Editing a nanobody against a halobacterial DUF2199 protein

Target, a DUF2199 domain-containing protein from Halobacteria: MVVFLANRANLQSKRLHDRIQNRLSGEFDNVRRRRAEPREAGPYRVVAEVDPRQFLDDDEYPVTSARVEIGFQLQTGDPYEYYWFNWIEPERSLLVGWHQDDTHDDLGPVHLQVNDCATSAAHEPAQFIDSHPLDVIERRFTSLRDVILTVEWEQGRPVGLDS

Starting nanobody (VHH): QVQLQESGGGLVQPGGSLRLSCAASGSIDSIFSMGWYRQAPGKQRELVAAIGVAGVTYYADSVKGRFTISRDNAKNTVYLQMNSLKPEDTAVYYCTAILAPFLRTYWGQGTQVTVSS

Predicted starting complex, target first:
Amino acid sequence: MVVFLANRANLQSKRLHDRIQNRLSGEFDNVRRRRAEPREAGPYRVVAEVDPRQFLDDDEYPVTSARVEIGFQLQTGDPYEYYWFNWIEPERSLLVGWHQDDTHDDLGPVHLQVNDCATSAAHEPAQFIDSHPLDVIERRFTSLRDVILTVEWEQGRPVGLDS
Amino acid sequence: QVQLQESGGGLVQPGGSLRLSCAASGSIDSIFSMGWYRQAPGKQRELVAAIGVAGVTYYADSVKGRFTISRDNAKNTVYLQMNSLKPEDTAVYYCTAILAPFLRTYWGQGTQVTVSS
């Protein structure tokens, strides 16, 4: 595996998250940079409040509120930057997102995860993107609508991803 | 980081009721869901019930119809109402919180529930 170390030089967490906020503000009306919680998730997160019916162009989508939450952990001491990129629908307890971390070594450096309020419904390997963090975010954002629409549902609970 | 403070355990006769409470403090804005696990002596911990921030619930089959999980968002507190208690419900009950973004589980210290004739 090739780690793209040149993209780590001169990265500053606040400036990176400000640029992520600016990128999402071109798409969504309510985008904020906030402190990350818990502390291990970085110092910052970017939160966008989203109308899923507008975003997915589906007036019959079952919920009316969602969030996109994104954060990068710079200077982790690992060979690549950790990040998370989550789509969250509180009204039906859905979280689906990409997590680049060390918690699922058997899936590689990054995985796609689906949760309901009780358990993880799916973990799948995802392609590692060896690029500048802003390029990573852009590529995940481009895939986001398709990922949301691949979530499988049984009796109102997310149970996996359509493969 | 989140802190979870449990209360409400105790000794009760079969057929009786108890209500467990768990108050969350700290990084509460990151909470994706809260719930209860239990662990009887010599057994693995098992999920009992969970509740999302908007009120979506889950129950283990062994407690459906007898236990009810609820949430008071203003107090960041979850409750487990346990009715029709049986000796097999005897366990240490642990409050849990699952926090975004990585969905890590945080645990309370546990409260003993004993159902004994």
């Amino acid at each position: 595996m090739v780690v793209f170390l040149a993209n780590r030089a001169n990265l500053q967490s606040k400036r990176l998250h400000d640029r992520i906020q600016n990128r999402l503000s071109g798409e969504f009306d309510n985008v904020r940079r906030r402190r990350a919680e818990p502390r291990e998730a970085g110092p910052y997160r970017v939160v966008a409040e989203v109308d899923p019916r507008q975003f997915l162009d589906d007036d019959e989508y079952p919920v009316t509120s969602a969030r996109v939450e994104i954060g990068f952990q710079l200077q982790t001491g690992d060979p690549y930057e950790y990040y998370w990129f989550n789509w969250i629908e509180p009204e039906r307890s859905l979280l689906v997102g990409w997590h680049q971390d060390d918690t699922h070594d058997d899936l590689g450096p990054v995985h796609l995860q689906v949760n309901d309020c009780a358990t993880s419904a799916a973990h799948e390997p995802a392609q590692f993107i060896d690029s500048h963090p802003l390029d990573v975010i852009e590529r995940r954002f481009t895939s986001l609508r398709d990922v949301i629409l691949t979530v499988e549902w049984e009796q109102g609970r997310p149970v996996g991803l359509d493969s | 980081q989140v802190q979870l403070q449990e209360s409400g355990g105790g000794l009760v006769q079969p057929g009786g009721s108890l209500r467990l409470s768990c108050a969350a403090s700290g990084s509460i804005d990151s909470i994706f869901s809260m719930g209860w696990y239990r662990q009887a002596p010599g057994k693995q911990r098992e999920l009992v019930a969970a509740i999302g921030v908007a009120g979506v619930t889950y129950y283990a089959d062994s407690v459906k119809g007898r236990f009810t999980i609820s949430r008071d968002n203003a107090k960041n507190t979850v409750y487990l109402q346990m009715n029709s208690l049986k000796p097999e419900d005897t366990a240490v009950y642990y409050c849990t919180a699952i926090l975004a973004p990585f969905l890590r589980t945080y645990w309370g210290q546990g409260t003993q529930v004993t159902v004994s004739s």

The site spans several target strands and the loops around them. The binder's CDR1 lies against target E37, S93 to L95, D116 and C117. CDR2 meets target R92, S93, C117, A118 and R157, while CDR3 reaches a surface that includes target A41, W84, N86, L95 and H99.

All structures and binding outcomes here come from computation, and none is measured. Residues are numbered sequentially along each chain, without an antibody numbering scheme. Every edit is to the binder, and each candidate is compared with the working design, the best so far.

1. What does G52N do in CDR2? Result: The candidate ranks worse, and the starting sequence remains the working design. Glycine only grazes target S93 and C117. Asparagine hydrogen-bonds to S93 and the target backbone at P90, but binder V56 loses its packing against target R92. The new bonds may not repay the cost of fitting a polar side chain here.

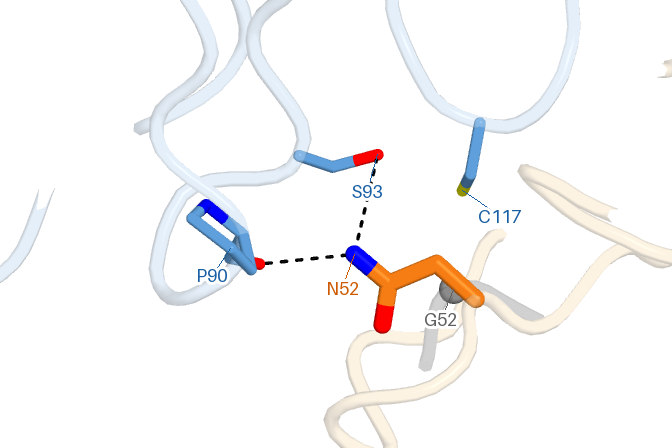
G52N with target P90, S93 and C117, showing the old side chain in gray, the new one in orange and target residues in blue. Only one of the repeated predictions is pictured each time, with dashes for its possible hydrogen bonds; some don't hold up in repeat predictions, and the text doesn't count them.

2. How does A54V/F102G fare? Result: Predicted binding is about the same, and neither edit is kept. Valine in CDR2 firms up a faint contact with target P90 and E91. Glycine in CDR3 gives up the ring's packing against target A41, W84, H99 and D101. Other contacts appear, including a salt bridge from binder R104 to target D102, so gains and losses may cancel.

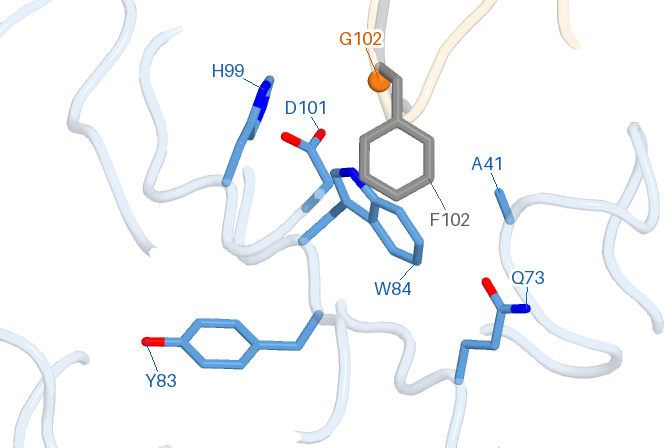
F102G with target A41, W84, H99 and D101.

3. What comes of D29E/F102L? Result: The candidate ranks level with the working design and is set aside. In CDR1, D29 sits near the like charge of target E37, whereas glutamate makes no lasting contact. Leucine retains target A41 and W84 and trades H99 and D101 for E40. Relief of repulsion may offset losses such as the backbone hydrogen bond from binder P101 to target H99.

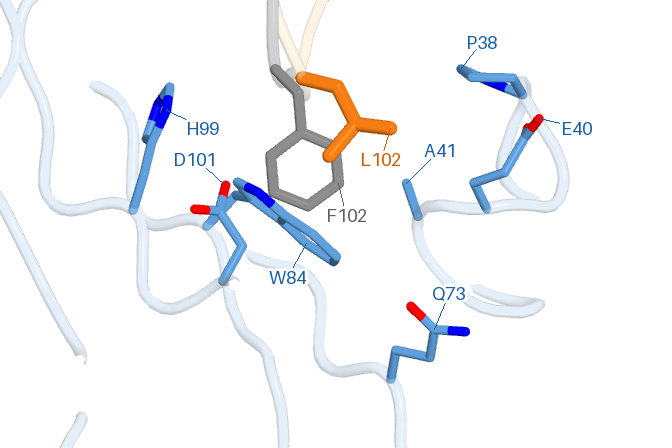
F102L with target E40, A41, W84, H99 and D101.

4. Does S30A in CDR1 make a difference? Result: It is predicted to boost binding and joins the working design. Serine hydrogen-bonds to the backbone of target E37 and rests against that residue. Alanine keeps only the packing. Perhaps the hydroxyl costs more to strip of water than its bond returns.

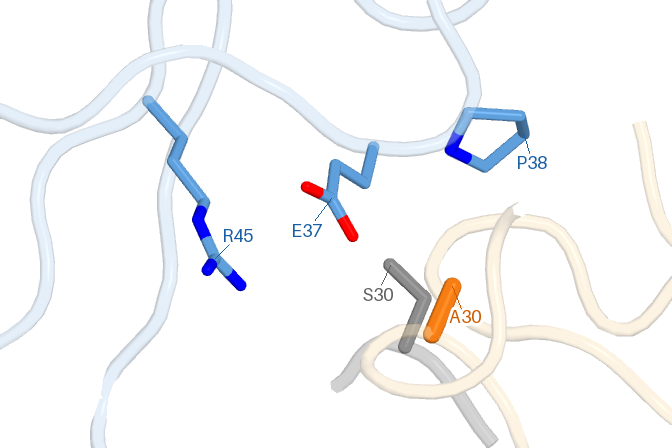
S30A with target E37, P38 and R45.

5. What happens with T57F/Y58D in CDR2? Result: The candidate is far less likely to bind, by the model, and is dropped. Beforehand, T57 brushes target C117 and Y58 lies against target A118 and R157. The edited binder cannot be placed reliably, so its contacts are unknown. Losing the ring at 58 or adding bulk at 57 could be responsible.

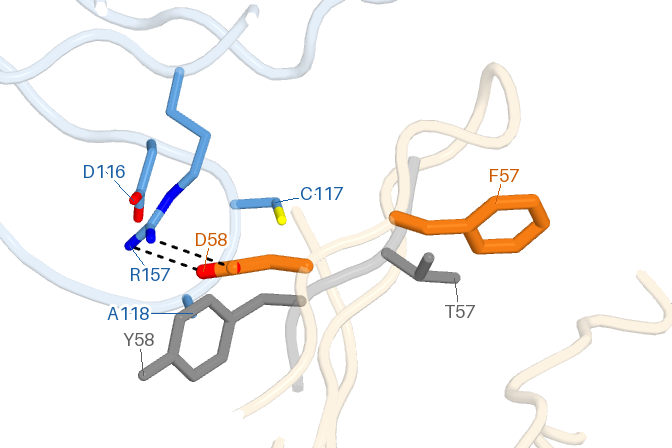
T57F/Y58D with target D116, C117, A118 and R157.

6. How does I51M affect the design? Result: A weaker binder is expected, so isoleucine stays. Either residue at this CDR2 position scarcely reaches target C117, and binder A54 gains packing against target P90. These contacts do not explain the decline.

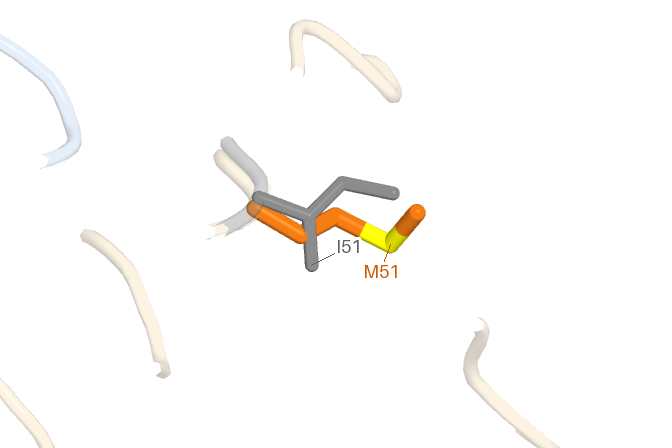
I51M, with no target residue near enough to draw.

7. What does Y58S/L103T bring? Result: The pair is predicted to diminish binding and is not kept. Serine replaces tyrosine's packing against target A118 and R157 with a hydrogen bond to R157. Threonine in CDR3 holds target L95 but loses Q113 and N115, and binder P101 and F102 lose their contacts with target H99. The smaller polar side chains probably sacrifice too much packing, despite a new salt bridge from binder R104 to target E40.

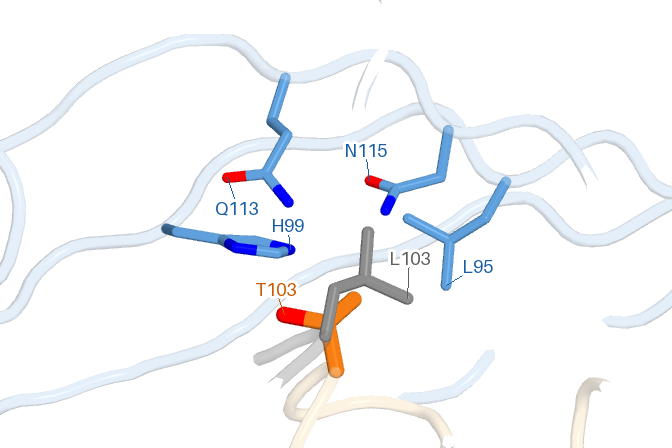
L103T with target L95, H99, Q113 and N115.

8. What is the effect of V56I in CDR2? Result: It ranks far worse, and valine stays. Both side chains lie against target R92, so the contacts leave the large drop unexplained. There may be little room for an extra carbon.

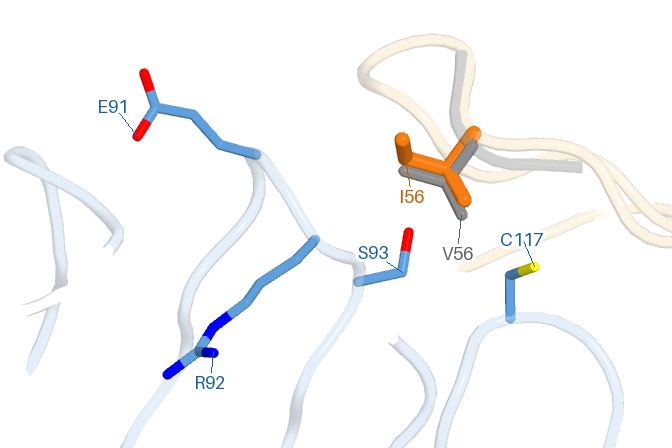
V56I with target E91, R92, S93 and C117.

9. How does A50L/L103I compare? Result: It is expected to be a much weaker binder and is discarded. In the working design, A50 in CDR2 sits against target C117 and A118, and L103 against target L95, Q113 and N115. The candidate has no dependable bound arrangement. Leucine might crowd the target loop, or isoleucine's branching might disturb CDR3, but neither edit is tested alone.

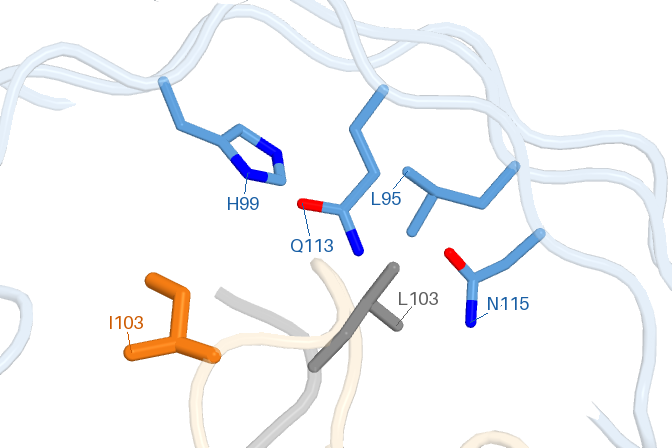
L103I, overlaid on the earlier design's pose, with target L95, H99, Q113 and N115.

10. What follows from F32H/A54L? Result: The candidate is less likely to bind, by the model, and the working design stands. F32 in CDR1 covers target S93, L94, L95 and D116. Histidine hydrogen-bonds to the target backbone at S93 and D116 but packs against S93 alone. Leucine at 54 draws closer to target P90 and E91, as valine does in candidate 2. Lost hydrophobic coverage at 32 is a plausible cause, though the two effects cannot be separated.

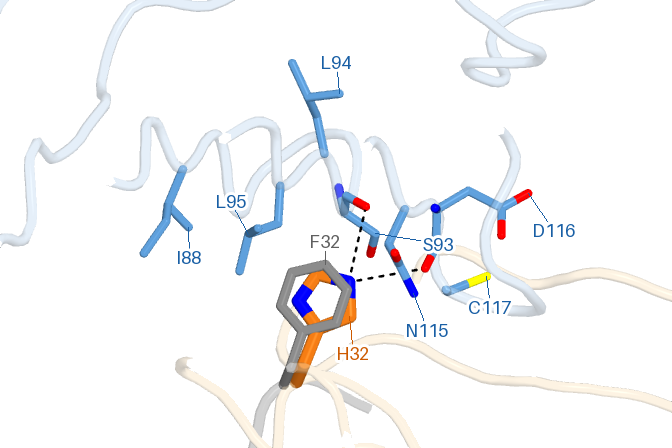
F32H with target S93, L94, L95 and D116.

11. Does I28T/V53T change the prediction? Result: It ranks better, and both edits are carried forward. Position 28 in CDR1 has no stable target contact before or after, and position 53 in CDR2 still only skims target P90. Neighboring binder A54 now packs against P90. Threonines may suit these peripheral positions or shift the loops, but the contacts say little and neither edit can take sole credit.

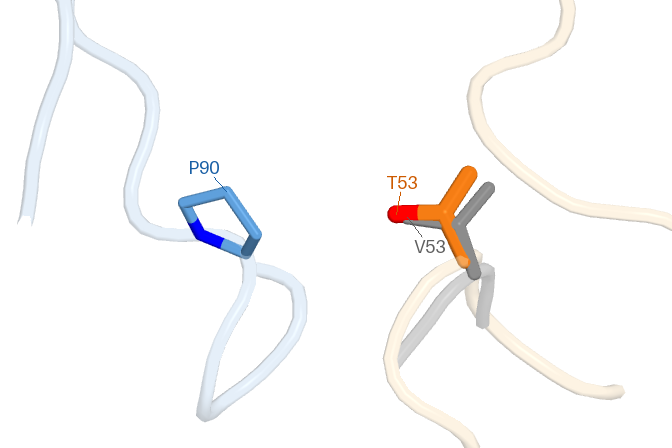
V53T with target P90.

12. What does A100E do in CDR3? Result: The candidate is expected to be a stronger binder and becomes the working design. Alanine makes only glancing contact with target E37, P38 and L95, while glutamate forms a salt bridge with target R67. That pairing appears to outweigh the nearby negative charge of target E69 and the lost packing of binder A54 on target P90 and binder F102 on target A41.

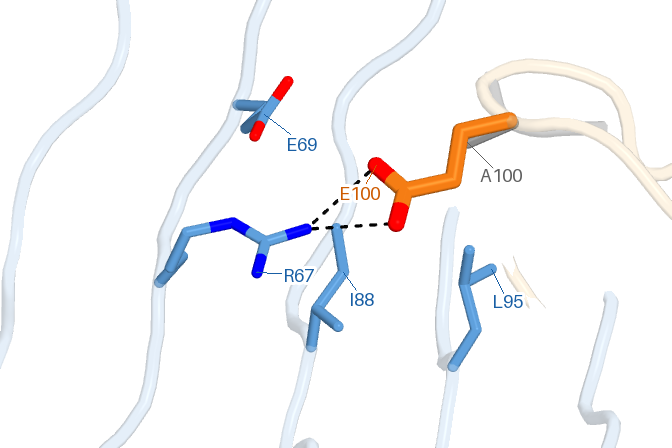
A100E with target R67, E69, I88 and L95.

13. How does I51L fare? Result: Predicted binding is essentially unchanged, and isoleucine is retained. Leucine likewise just brushes target C117, and binder A54 regains target P90. Methionine gives the same contact pattern yet ranks worse in candidate 6, so the difference may lie in how each side chain fits within the nanobody.

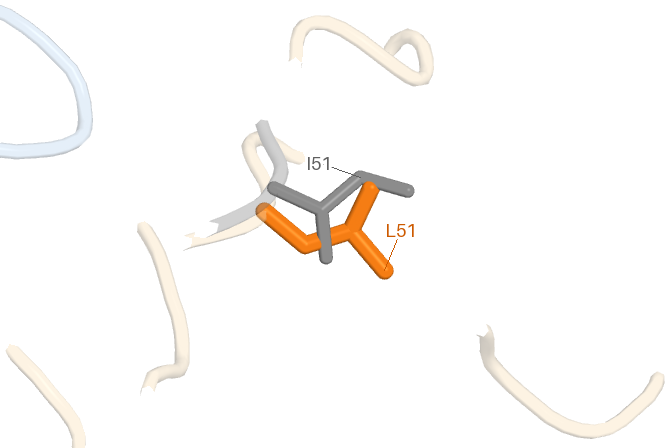
I51L, with no target residue close enough to show.

14. What comes of Y58F? Result: The candidate is about as likely to bind, by the model, and tyrosine stays. Phenylalanine preserves the packing against target A118 and R157, which suggests that the hydroxyl is dispensable. A role for the ring also fits candidates 5 and 7, though each carries a second edit.

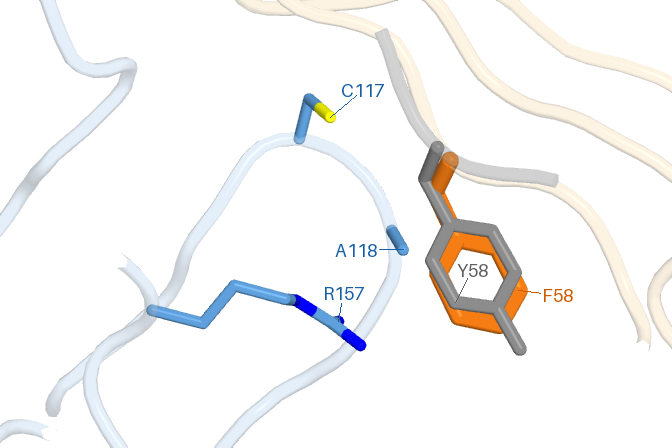
Y58F with target C117, A118 and R157.

15. What happens with P101W in CDR3? Result: It is predicted to diminish binding sharply and is rejected. Proline nestles against target A41 and W84, with backbone hydrogen bonds to target N86 and H99. Tryptophan instead lies against target A36, E37, A41 and R45, losing W84 and both bonds. Binder S27 and A30 lose packing too, suggesting that the large ring displaces more than its own loop.

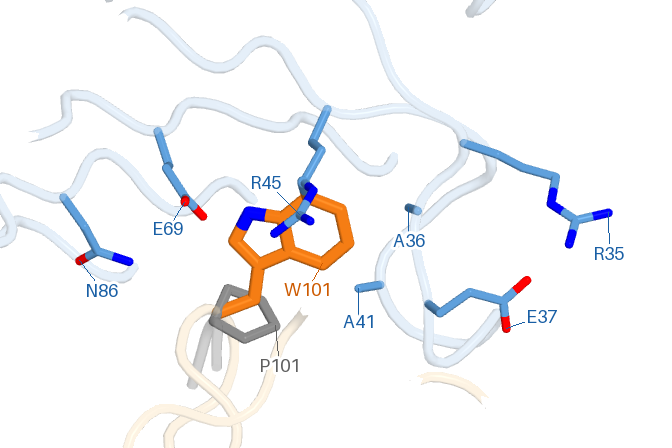
P101W with target A36, E37, A41, R45 and N86.

16. How does P101T/F102G compare? Result: It ranks far worse, and the working design is unchanged. Threonine keeps target W84 but loses A41 and the backbone bonds to N86 and H99. Glycine loses target W84 and hardly reaches H99. Binder E100 picks up a backbone bond to target N86, apparently too little to compensate. Since F102G is tolerated in candidate 2, the loss of proline is the likelier cause, although the backgrounds differ.

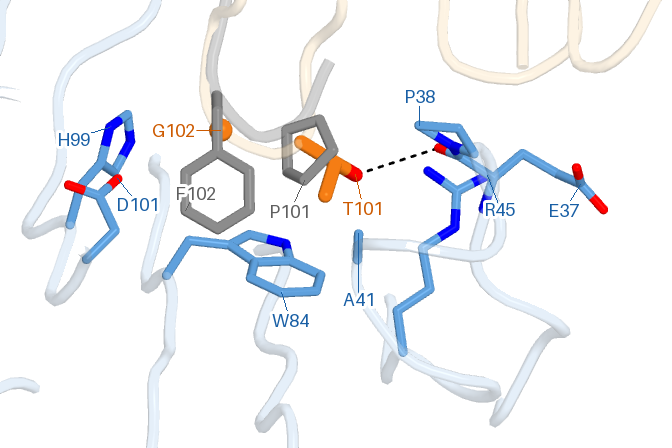
P101T/F102G with target A41, W84, H99 and D101.

The best design carries I28T/S30A/V53T/A100E. It ranks far better than the start, and its interface is predicted with confidence.

Its sequence: QVQLQESGGGLVQPGGSLRLSCAASGSTDAIFSMGWYRQAPGKQRELVAAIGTAGVTYYADSVKGRFTISRDNAKNTVYLQMNSLKPEDTAVYYCTAILEPFLRTYWGQGTQVTVSS

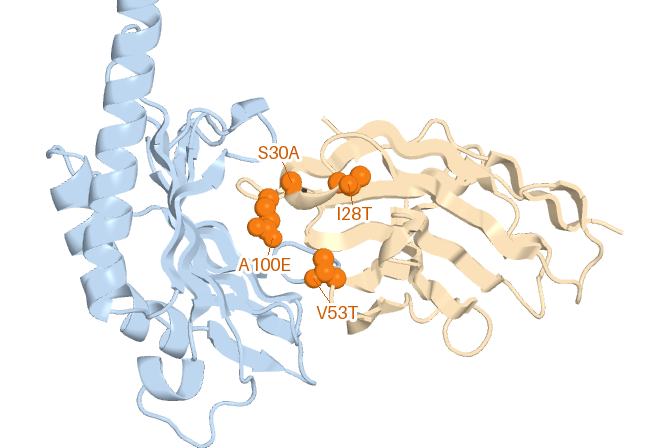
The final complex, with the target in pale blue, the binder in pale orange and the side chains of I28T/S30A/V53T/A100E as orange spheres.

What does this target want from a binder? In CDR3, the predictions favor glutamate at 100 to pair with target R67, and proline at 101 to sit against target W84 with backbone bonds to N86 and H99. They also favor a compact valine at 56 beside target R92, and alanine over serine at 30 against target E37.

Evidence drawn mostly from paired edits supports keeping phenylalanine at 32 and leucine at 103 around target L95, a small residue at 50 against target C117 and A118, and an aromatic ring at 58 against target A118 and R157. Threonines at binder positions 28 and 53 are favored together, and position 102 appears comparatively tolerant.

The predictions discourage added bulk at binder positions 52, 56 and 101, and methionine at 51. They also caution against trading packing for hydrogen bonds, since the candidates with new bonds at 32, 52 or 58 all lose packing and rank worse.